# Side-chain changes in a minibinder against a phage tail assembly chaperone-like protein

The target is a phage tail assembly chaperone-like domain-containing protein from Pseudomonadota, possibly represented here by a single domain. Its site comprises strands and loops that mix hydrophobic, polar and charged side chains.

Target sequence: MHIRLTNGNPEKYTVWQLRRDNPQTSFPAEISDSTLADYGVFPVTPTERPDVDPRTERLEEGTPILIDGQWTQQWWIVALTDDEIAARDEAQGDQIRAERTQRLSDTDWTQVDDAPLSNGQKAAWAAYRQALRDIPQQGGFPWDVVWPETP

Starting binder, a helical design of 73 residues: GKLPPLSKKQVEKIYKQMEELYDSGNFEQVRNYFRSLGNRFPKKRKEFRKILETKSPEKMFSFVEKVIDELPD

Here is the predicted structure of the unmutated complex.
């Protein structure tokens, strides 16, 4: 990834664009950083994506800034609108309910009359399954859900 | 992931670059530098966002000075 400086403003730019914009110049197959600098073209140091709040935030790639002589990739954390948050709350709730459905389905066998379980074991599984059904009533639902442990 | 925190010296250099951009009239890049600093200080993210929304370079510079003063030497 590279940028080209124009009046101090970095813009996305590629080595392919450099060749295209200078068709009369014979560039080597690999163009050195010192040669690129003659055209105001600089490499951008990549950075890891920061963590964001999955409910209220999203990432955008920002404009690179100069840190210790190196153009450095930036990430901008954008606050979501109330409507976007509501949509994420709904989608997260749907995902939690789907996972709950899967865990209930995986434990249906514990509730049949001929399951190889003691009465105490059956009661423990019934309590687990009730805790699953109660997940949407947790104060932390849908973003901070406490999953019951299997007996 | 997490980026390593910026040192006080690095933020001072960024502040100086923002001053040069401001003096040359490049207010868009002043805002871009300020916004990018917000990513590097997660505990202050809401403050950075609020100040960015003011679009006031004076408030941006003042806040970065405050951040510098809080950083260890």
């Amino acid at each position: 990834m590279h940028i080209r400086l124009t009046n101090g403003n970095p813009e996305k730019y590629t080595v392919w664009q450099l060749r295209r914009d200078n068709p009369q110049t014979s560039f080597p197959a690999e163009i050195s950083d010192s040669t690129l600098a003659d055209y105001g073209v600089f490499p951008v140091t990549p950075t890891e994506r920061p963590d964001v709040d999955p409910r209220t935030e999203r990432l955008e790639e920002g404009t690179p800034i100069l840190i210790d002589g190196q153009w450095t990739q930036q990430w901008w954390i954008v606050a979501l609108t109330d409507d976007e948050i509501a949509a994420r709350d709904e989608a997260q709730g749907d995902q939690i309910r789907a996972e709950r459905t899967q865990r209930l389905s995986d434990t249906d066998w514990t509730q049949v009359d001929d399951a190889p379980l003691s009465n105490g074991q059956k009661a423990a599984w019934a309590a687990y399954r009730q805790a699953l059904r109660d997940i949407p009533q947790q104060g932390g639902f849908p973003w901070d859900v406490v999953w019951p442990e299997t007996p | 992931g997490k980026l390593p925190p910026l040192s006080k010296k690095q933020v001072e250099k960024i502040y100086k670059q923002m001053e040069e951009l401001y003096d040359s009239g490049n207010f868009e890049q002043v805002r871009n530098y300020f916004r990018s600093l917000g990513n590097r200080f997660p505990k202050k993210r809401k403050e950075f966002r609020k100040i960015l929304e003011t679009k006031s370079p004076e408030k941006m510079f003042s806040f970065v000075e405050k951040v510098i003063d809080e950083l260890p030497d």

All structures and effects described here are computed rather than measured, with each model judged at its binding interface. Each candidate is made from, and compared with, the baseline, meaning the best design so far. Residues belong to the binder unless marked as the target's.

## Gly1His + Tyr33Ile + Arg35Val + Arg49Thr

Gly1 hydrogen-bonds to target Arg49 and Asp51, while Tyr33 contacts target Ile65 and Leu66. Arg35 lies against target Trp76, and binder Arg49 contacts target Glu57 and Ala79. The combination is predicted to be very harmful. No reliable pose emerges, and no single change can be blamed.

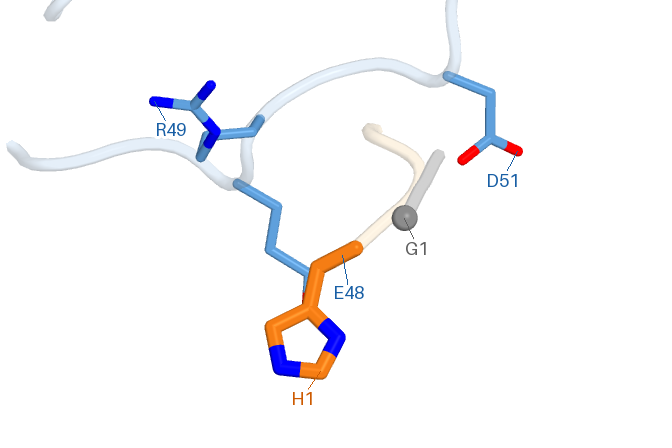
Gly1His overlaid on the baseline pose, with the old residue gray, the new one orange and target Glu48, Arg49 and Asp51 blue. Here and below, any dashes link polar atoms that lie close in one sampled model; the text follows the consensus of the predictions, so the two can differ.

## Gln29Lys + Arg40Met

In helix 2, Gln29 grazes target Asn9, Pro10 and Thr63, and Arg40 just reaches target Ile67. This pair is expected to hurt greatly. The binder cannot be placed with confidence, which such light original contacts do not explain.

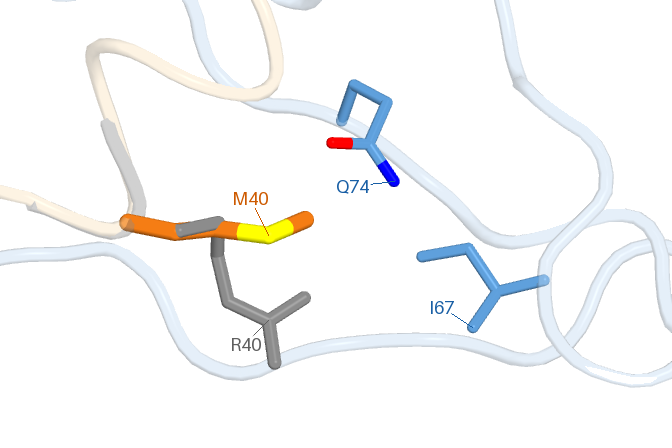
Arg40Met overlaid on the baseline pose, near target Ile67 and Gln74.

## Arg45Asn

Arg45, in helix 3, forms a salt bridge with target Glu57 and rests against target Ile77. The predicted effect is negative. Asparagine only brushes that isoleucine, and binder Arg49 loses its packing against target Ala79. The position probably needs arginine's reach and charge.

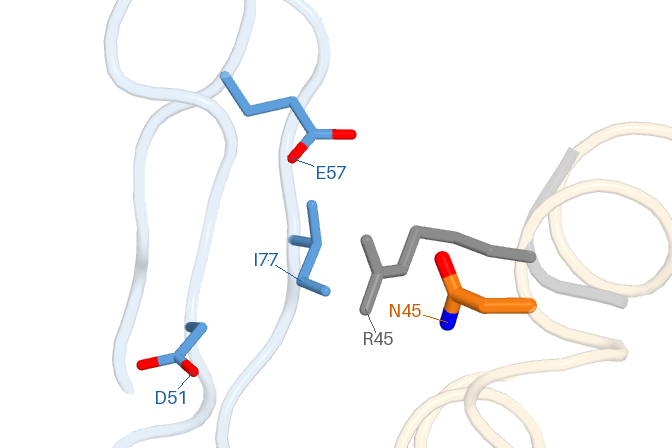
Arg45Asn with target Asp51, Glu57 and Ile77.

## Gln10Leu + Arg49Gly

Gln10, in helix 1, hydrogen-bonds to target Asp68, while Arg49, in helix 3, pairs with target Glu57 and packs against target Ala79. The candidate is predicted to be harmful. Leu10 merely grazes target Ile67, Gly49 makes no lasting contact, and Leu6 and Ser36 lose packing. Either lost polar interaction could be responsible, as could glycine's weak helix preference.

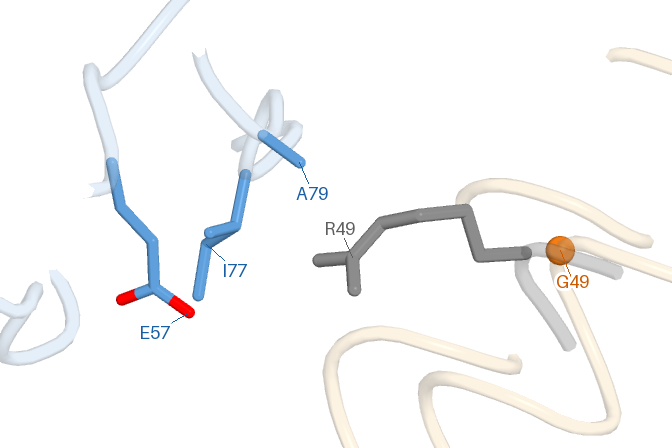
Arg49Gly with target Glu57, Ile77 and Ala79.

## Gln29Met

Gln29 sits loosely beside target Asn9, Pro10 and Thr63. Methionine here is expected to help, and the candidate becomes the baseline. Met29 packs against target Pro10 and Thr63, and Asn32 gains a hydrogen bond and packing with that threonine. A flexible, nonpolar chain probably suits the proline ring and threonine methyl group better than an amide does.

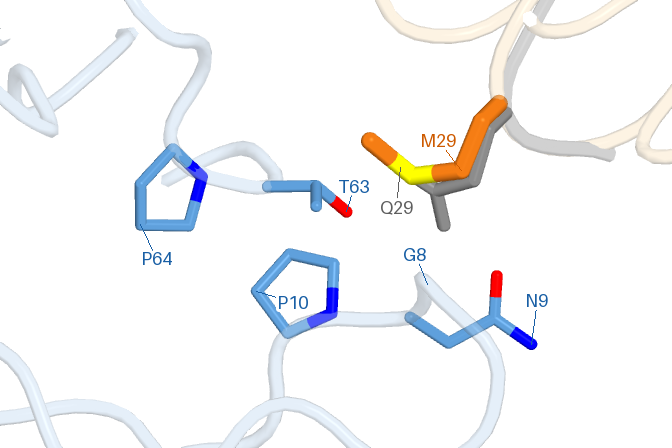
Gln29Met with target Gly8, Asn9, Pro10, Thr63 and Pro64.

## Arg35His

Arg35, in helix 2, leans on target Trp76. The predicted effect is strongly negative. Histidine keeps that contact, but Gly1 loses a backbone hydrogen bond to target Asp51, and Asn39 no longer packs against target Ile77. The local contacts do not explain so large a penalty.

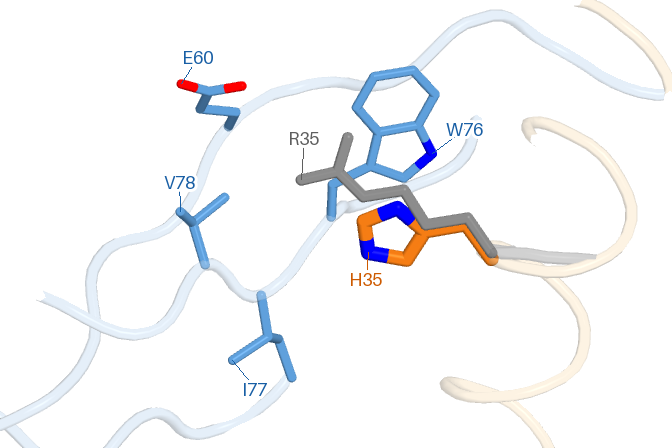
Arg35His with target Glu60, Trp76, Ile77 and Val78.

## Leu6Ile + Gln17Phe + Met29Asn + Arg40Ile

Leu6 and Arg40 lightly touch target Ile67, Gln17 hydrogen-bonds to the backbone of target Leu66, and Met29 covers target Pro10 and Thr63. These changes are expected to hurt badly. No dependable pose results. Losing the methionine's packing is a plausible cause, though it is not isolated.

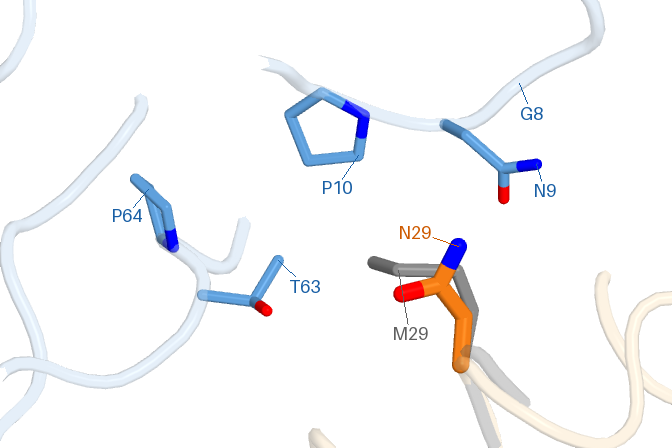
Met29Asn overlaid on the baseline pose, near target Pro10 and Thr63.

## Asn32Asp

Asn32, in helix 2, hydrogen-bonds to target Thr63 and packs against target Thr63 and Trp76. The change is predicted to be harmless, but brings no gain and is not kept. Aspartate preserves these contacts, probably through its similar shape. Nearby, target Ile77 gains a backbone hydrogen bond from binder Arg49 and loses packing from Arg45.

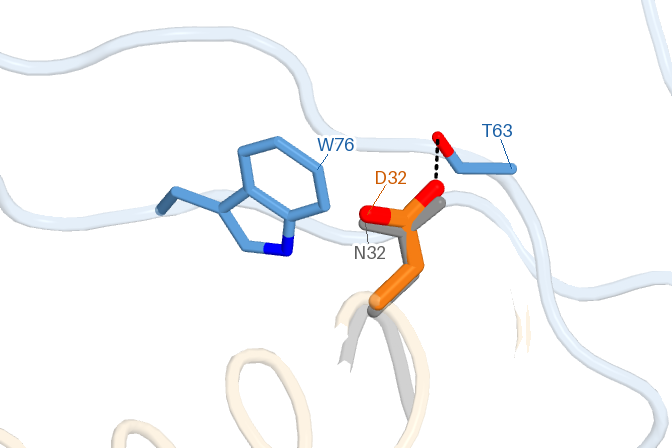
Asn32Asp with target Thr63 and Trp76.

## Lys13Glu + Leu21Tyr

In helix 1, Lys13 forms a salt bridge with target Asp68, whereas Leu21 has no stable target contact. The predicted effect is positive, and both changes join the baseline.

Tyr21 packs against target Gly8 and hydrogen-bonds to its backbone. Gln10 and Ile14 gain packing against target Ile67 and Ile65, respectively, while Arg45 loses its packing against target Ile77. Because Glu13 places a like charge near target Asp68, the tyrosine may be outweighing a cost, but neither change is tested alone.

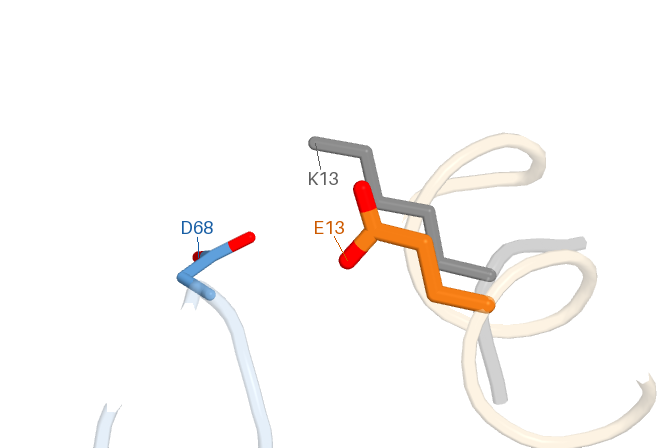
Lys13Glu with target Asp68.

## Asn32Asp + Arg40Tyr

Asn32 contacts target Thr63 and Trp76, while Arg40 skims target Ile67 and Gln74. The predicted effect is neutral, so the baseline stands. Asp32 retains its contacts, and Tyr40 packs against target Ile67 and hydrogen-bonds to target Gln74. Leu6 and Gln17 gain contacts as Gln10 and Ile14 lose packing, suggesting an even trade.

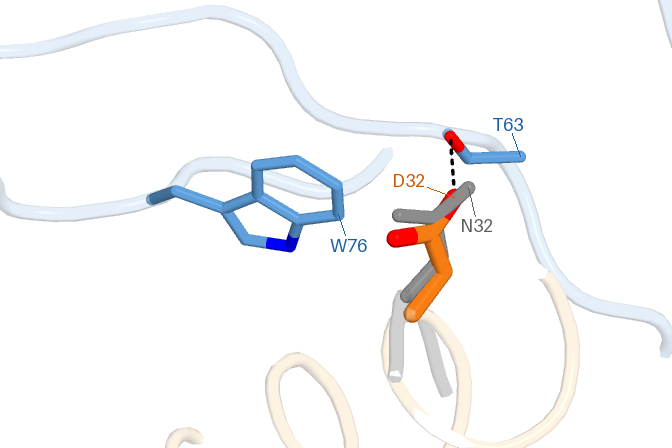
Asn32Asp beside target Thr63 and Trp76.

## Tyr33Ile

Tyr33, in helix 2, rests on target Ile65 and hydrogen-bonds to the backbone of target Leu66. Isoleucine is predicted to be harmful. It still meets target Ile65 but cannot make the hydrogen bond, and Ser36 loses its packing there. Gains at Ile14 and Gln17 apparently cannot replace the tyrosine's ring and hydroxyl.

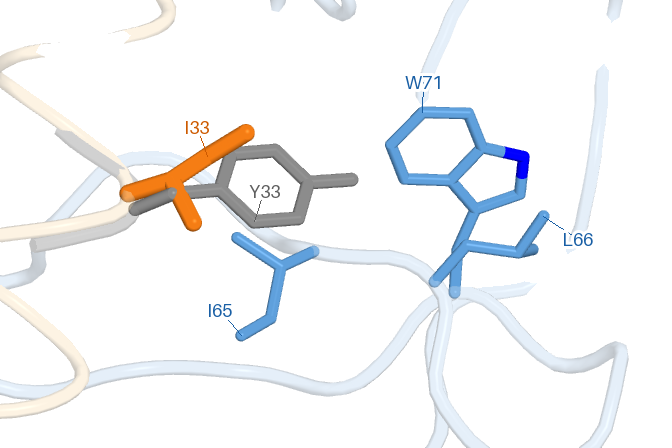
Tyr33Ile with target Ile65, Leu66 and Trp71.

## Asn32Asp + Asn39Ala + Arg40Tyr + Lys50Arg

Asn32 contacts target Thr63 and Trp76, and Arg40 grazes target Ile67 and Gln74. Asn39, in helix 2, bonds to the backbone of target Trp75 and packs against target Ile77, while Lys50, in helix 3, has no lasting target contact. The set is predicted to be helpful and becomes the baseline.

Asp32 keeps its contacts, Tyr40 packs and hydrogen-bonds with target Gln74, Ala39 scarcely reaches the target, and Arg50 remains unengaged. Leu3 gains packing with target Pro50, as does Ile14 with target Ile67, and Arg45 bonds to the backbone of target Asp51. Since Asn32Asp + Arg40Tyr is neutral on the same baseline, the gain seems to require Ala39, Arg50 or both. A small, helix-favoring alanine may let the binder settle better.

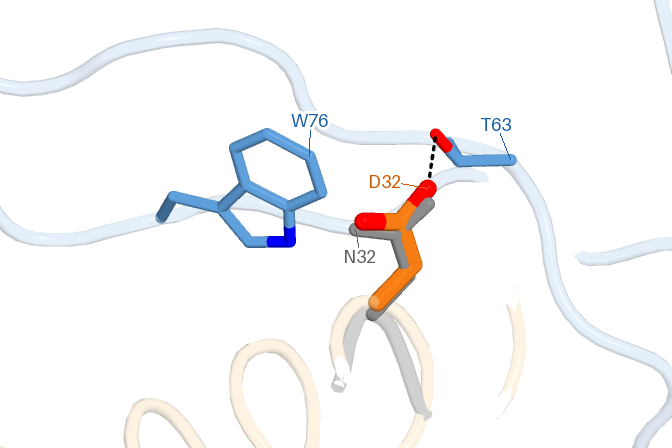
Asn32Asp next to target Thr63 and Trp76.

## Arg35His + Lys66Glu

Arg35 lies against target Trp76, and Lys66, in helix 4, makes no persistent target contact. The pair is expected neither to help nor to hurt, and is not retained. His35 keeps the packing and bonds to the backbone of target Ile77, while Glu66 stays uninvolved. Gln17 gains a hydrogen bond, but Tyr21 loses packing with target Gly8, perhaps offsetting the gains.

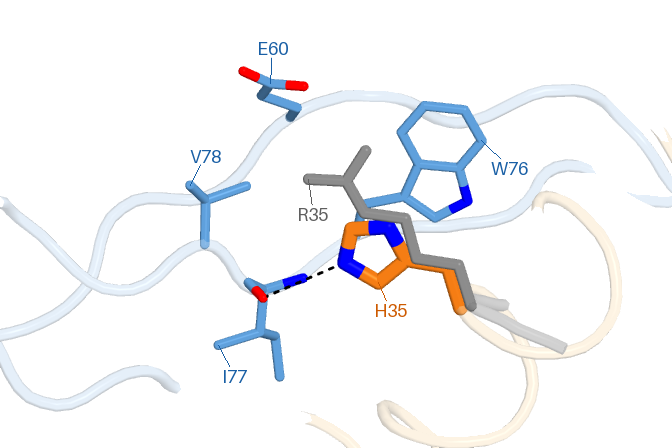
Arg35His beside target Glu60, Trp76, Ile77 and Val78.

## Leu3Phe + Gln10Tyr + Met29Trp + Arg45His

Leu3, in the opening loop, packs against target Thr47 and Pro50. Gln10 contacts target Ile67 and Asp68, Met29 meets target Pro10 and Thr63, and Arg45 engages target Asp51, Glu57 and Ile77. The predicted effect is severely negative, with no trustworthy pose. Bulky rings may crowd these patches, and histidine is unlikely to maintain the salt bridge.

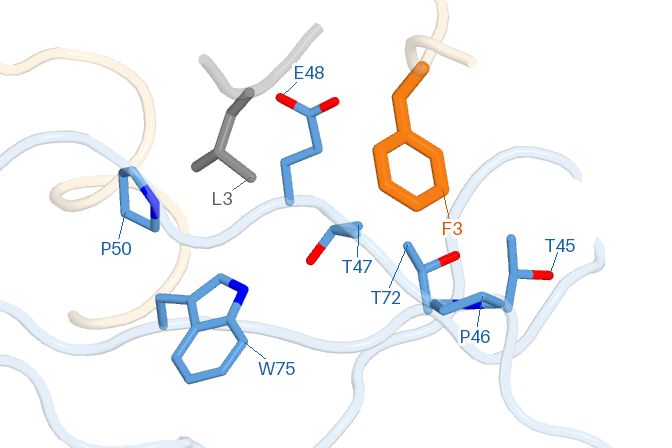
Leu3Phe overlaid on the baseline pose, near target Thr47, Pro50 and Trp75.

## Arg35His

Arg35 still rests on target Trp76 in the current baseline. Here histidine alone is predicted to be harmless, though it is not adopted. It retains the packing and bonds to the backbone of target Ile77, while Gln17 bonds to that of target Leu66. Given the earlier large penalty, tolerance of histidine appears to depend on the rest of the binder.

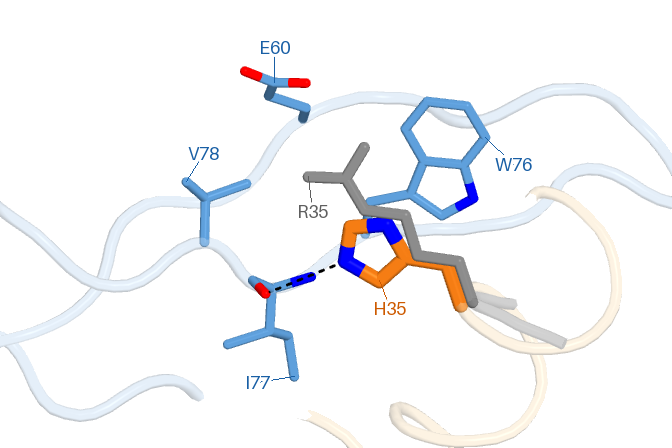
Arg35His near target Glu60, Trp76, Ile77 and Val78.

## Tyr21Arg + Arg35Asn + Ala39Glu + Arg45Tyr

Tyr21 contacts target Gly8, Arg35 meets target Trp76, Ala39 brushes target Trp75 and Ile77, and Arg45 engages target Asp51, Glu57 and Ile77. The candidate is expected to hurt substantially. Arg21 bonds to target Asn9, which Asn26 releases, and Asn35 and Glu39 pack against target Trp76. Tyr45 keeps only a faint contact with target Ile77, and the binder's opening loop loses contacts. Removing Arg45 probably contributes, consistent with Arg45Asn.

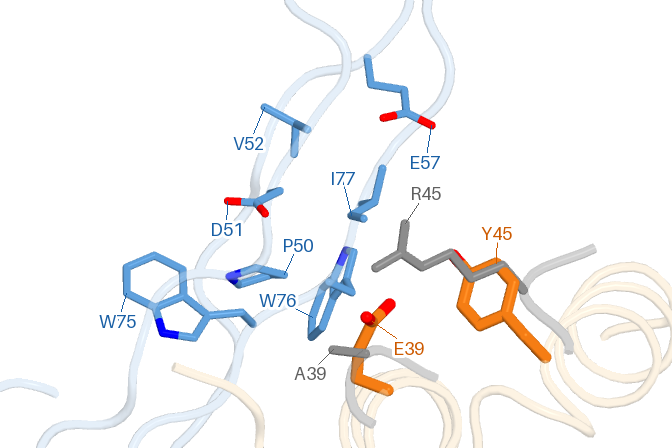
Arg45Tyr + Ala39Glu with target Asp51, Glu57, Trp75, Trp76 and Ile77.

## What the predictions favor

The best design carries Lys13Glu + Leu21Tyr + Gln29Met + Asn32Asp + Asn39Ala + Arg40Tyr + Lys50Arg. It is predicted to be far better than the start, with a confidently modelled interface.

Final sequence: GKLPPLSKKQVEEIYKQMEEYYDSGNFEMVRDYFRSLGAYFPKKRKEFRRILETKSPEKMFSFVEKVIDELPD

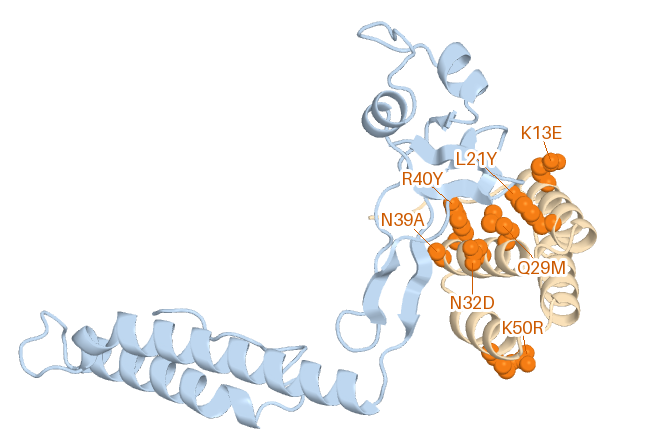
The final complex, with the target pale blue, the binder pale orange and side chains that differ from the start as orange spheres.

The predictions most directly favor a flexible hydrophobic residue at position 29 against target Pro10 and Thr63, tyrosine at 33 for target Ile65 and Leu66, and a long, positive side chain at 45 for target Glu57. Combined changes also support tyrosine at 21, alanine at 39 alongside tyrosine at 40, and keeping Gln10 and Arg49. Position 32 accepts asparagine or aspartate, while arginine is the safer choice at 35 against target Trp76.

They disfavor shortening Arg45, replacing Tyr33 with isoleucine, and placing bulky rings at several established contacts at once. An added hydrogen bond does not by itself ensure better predicted binding.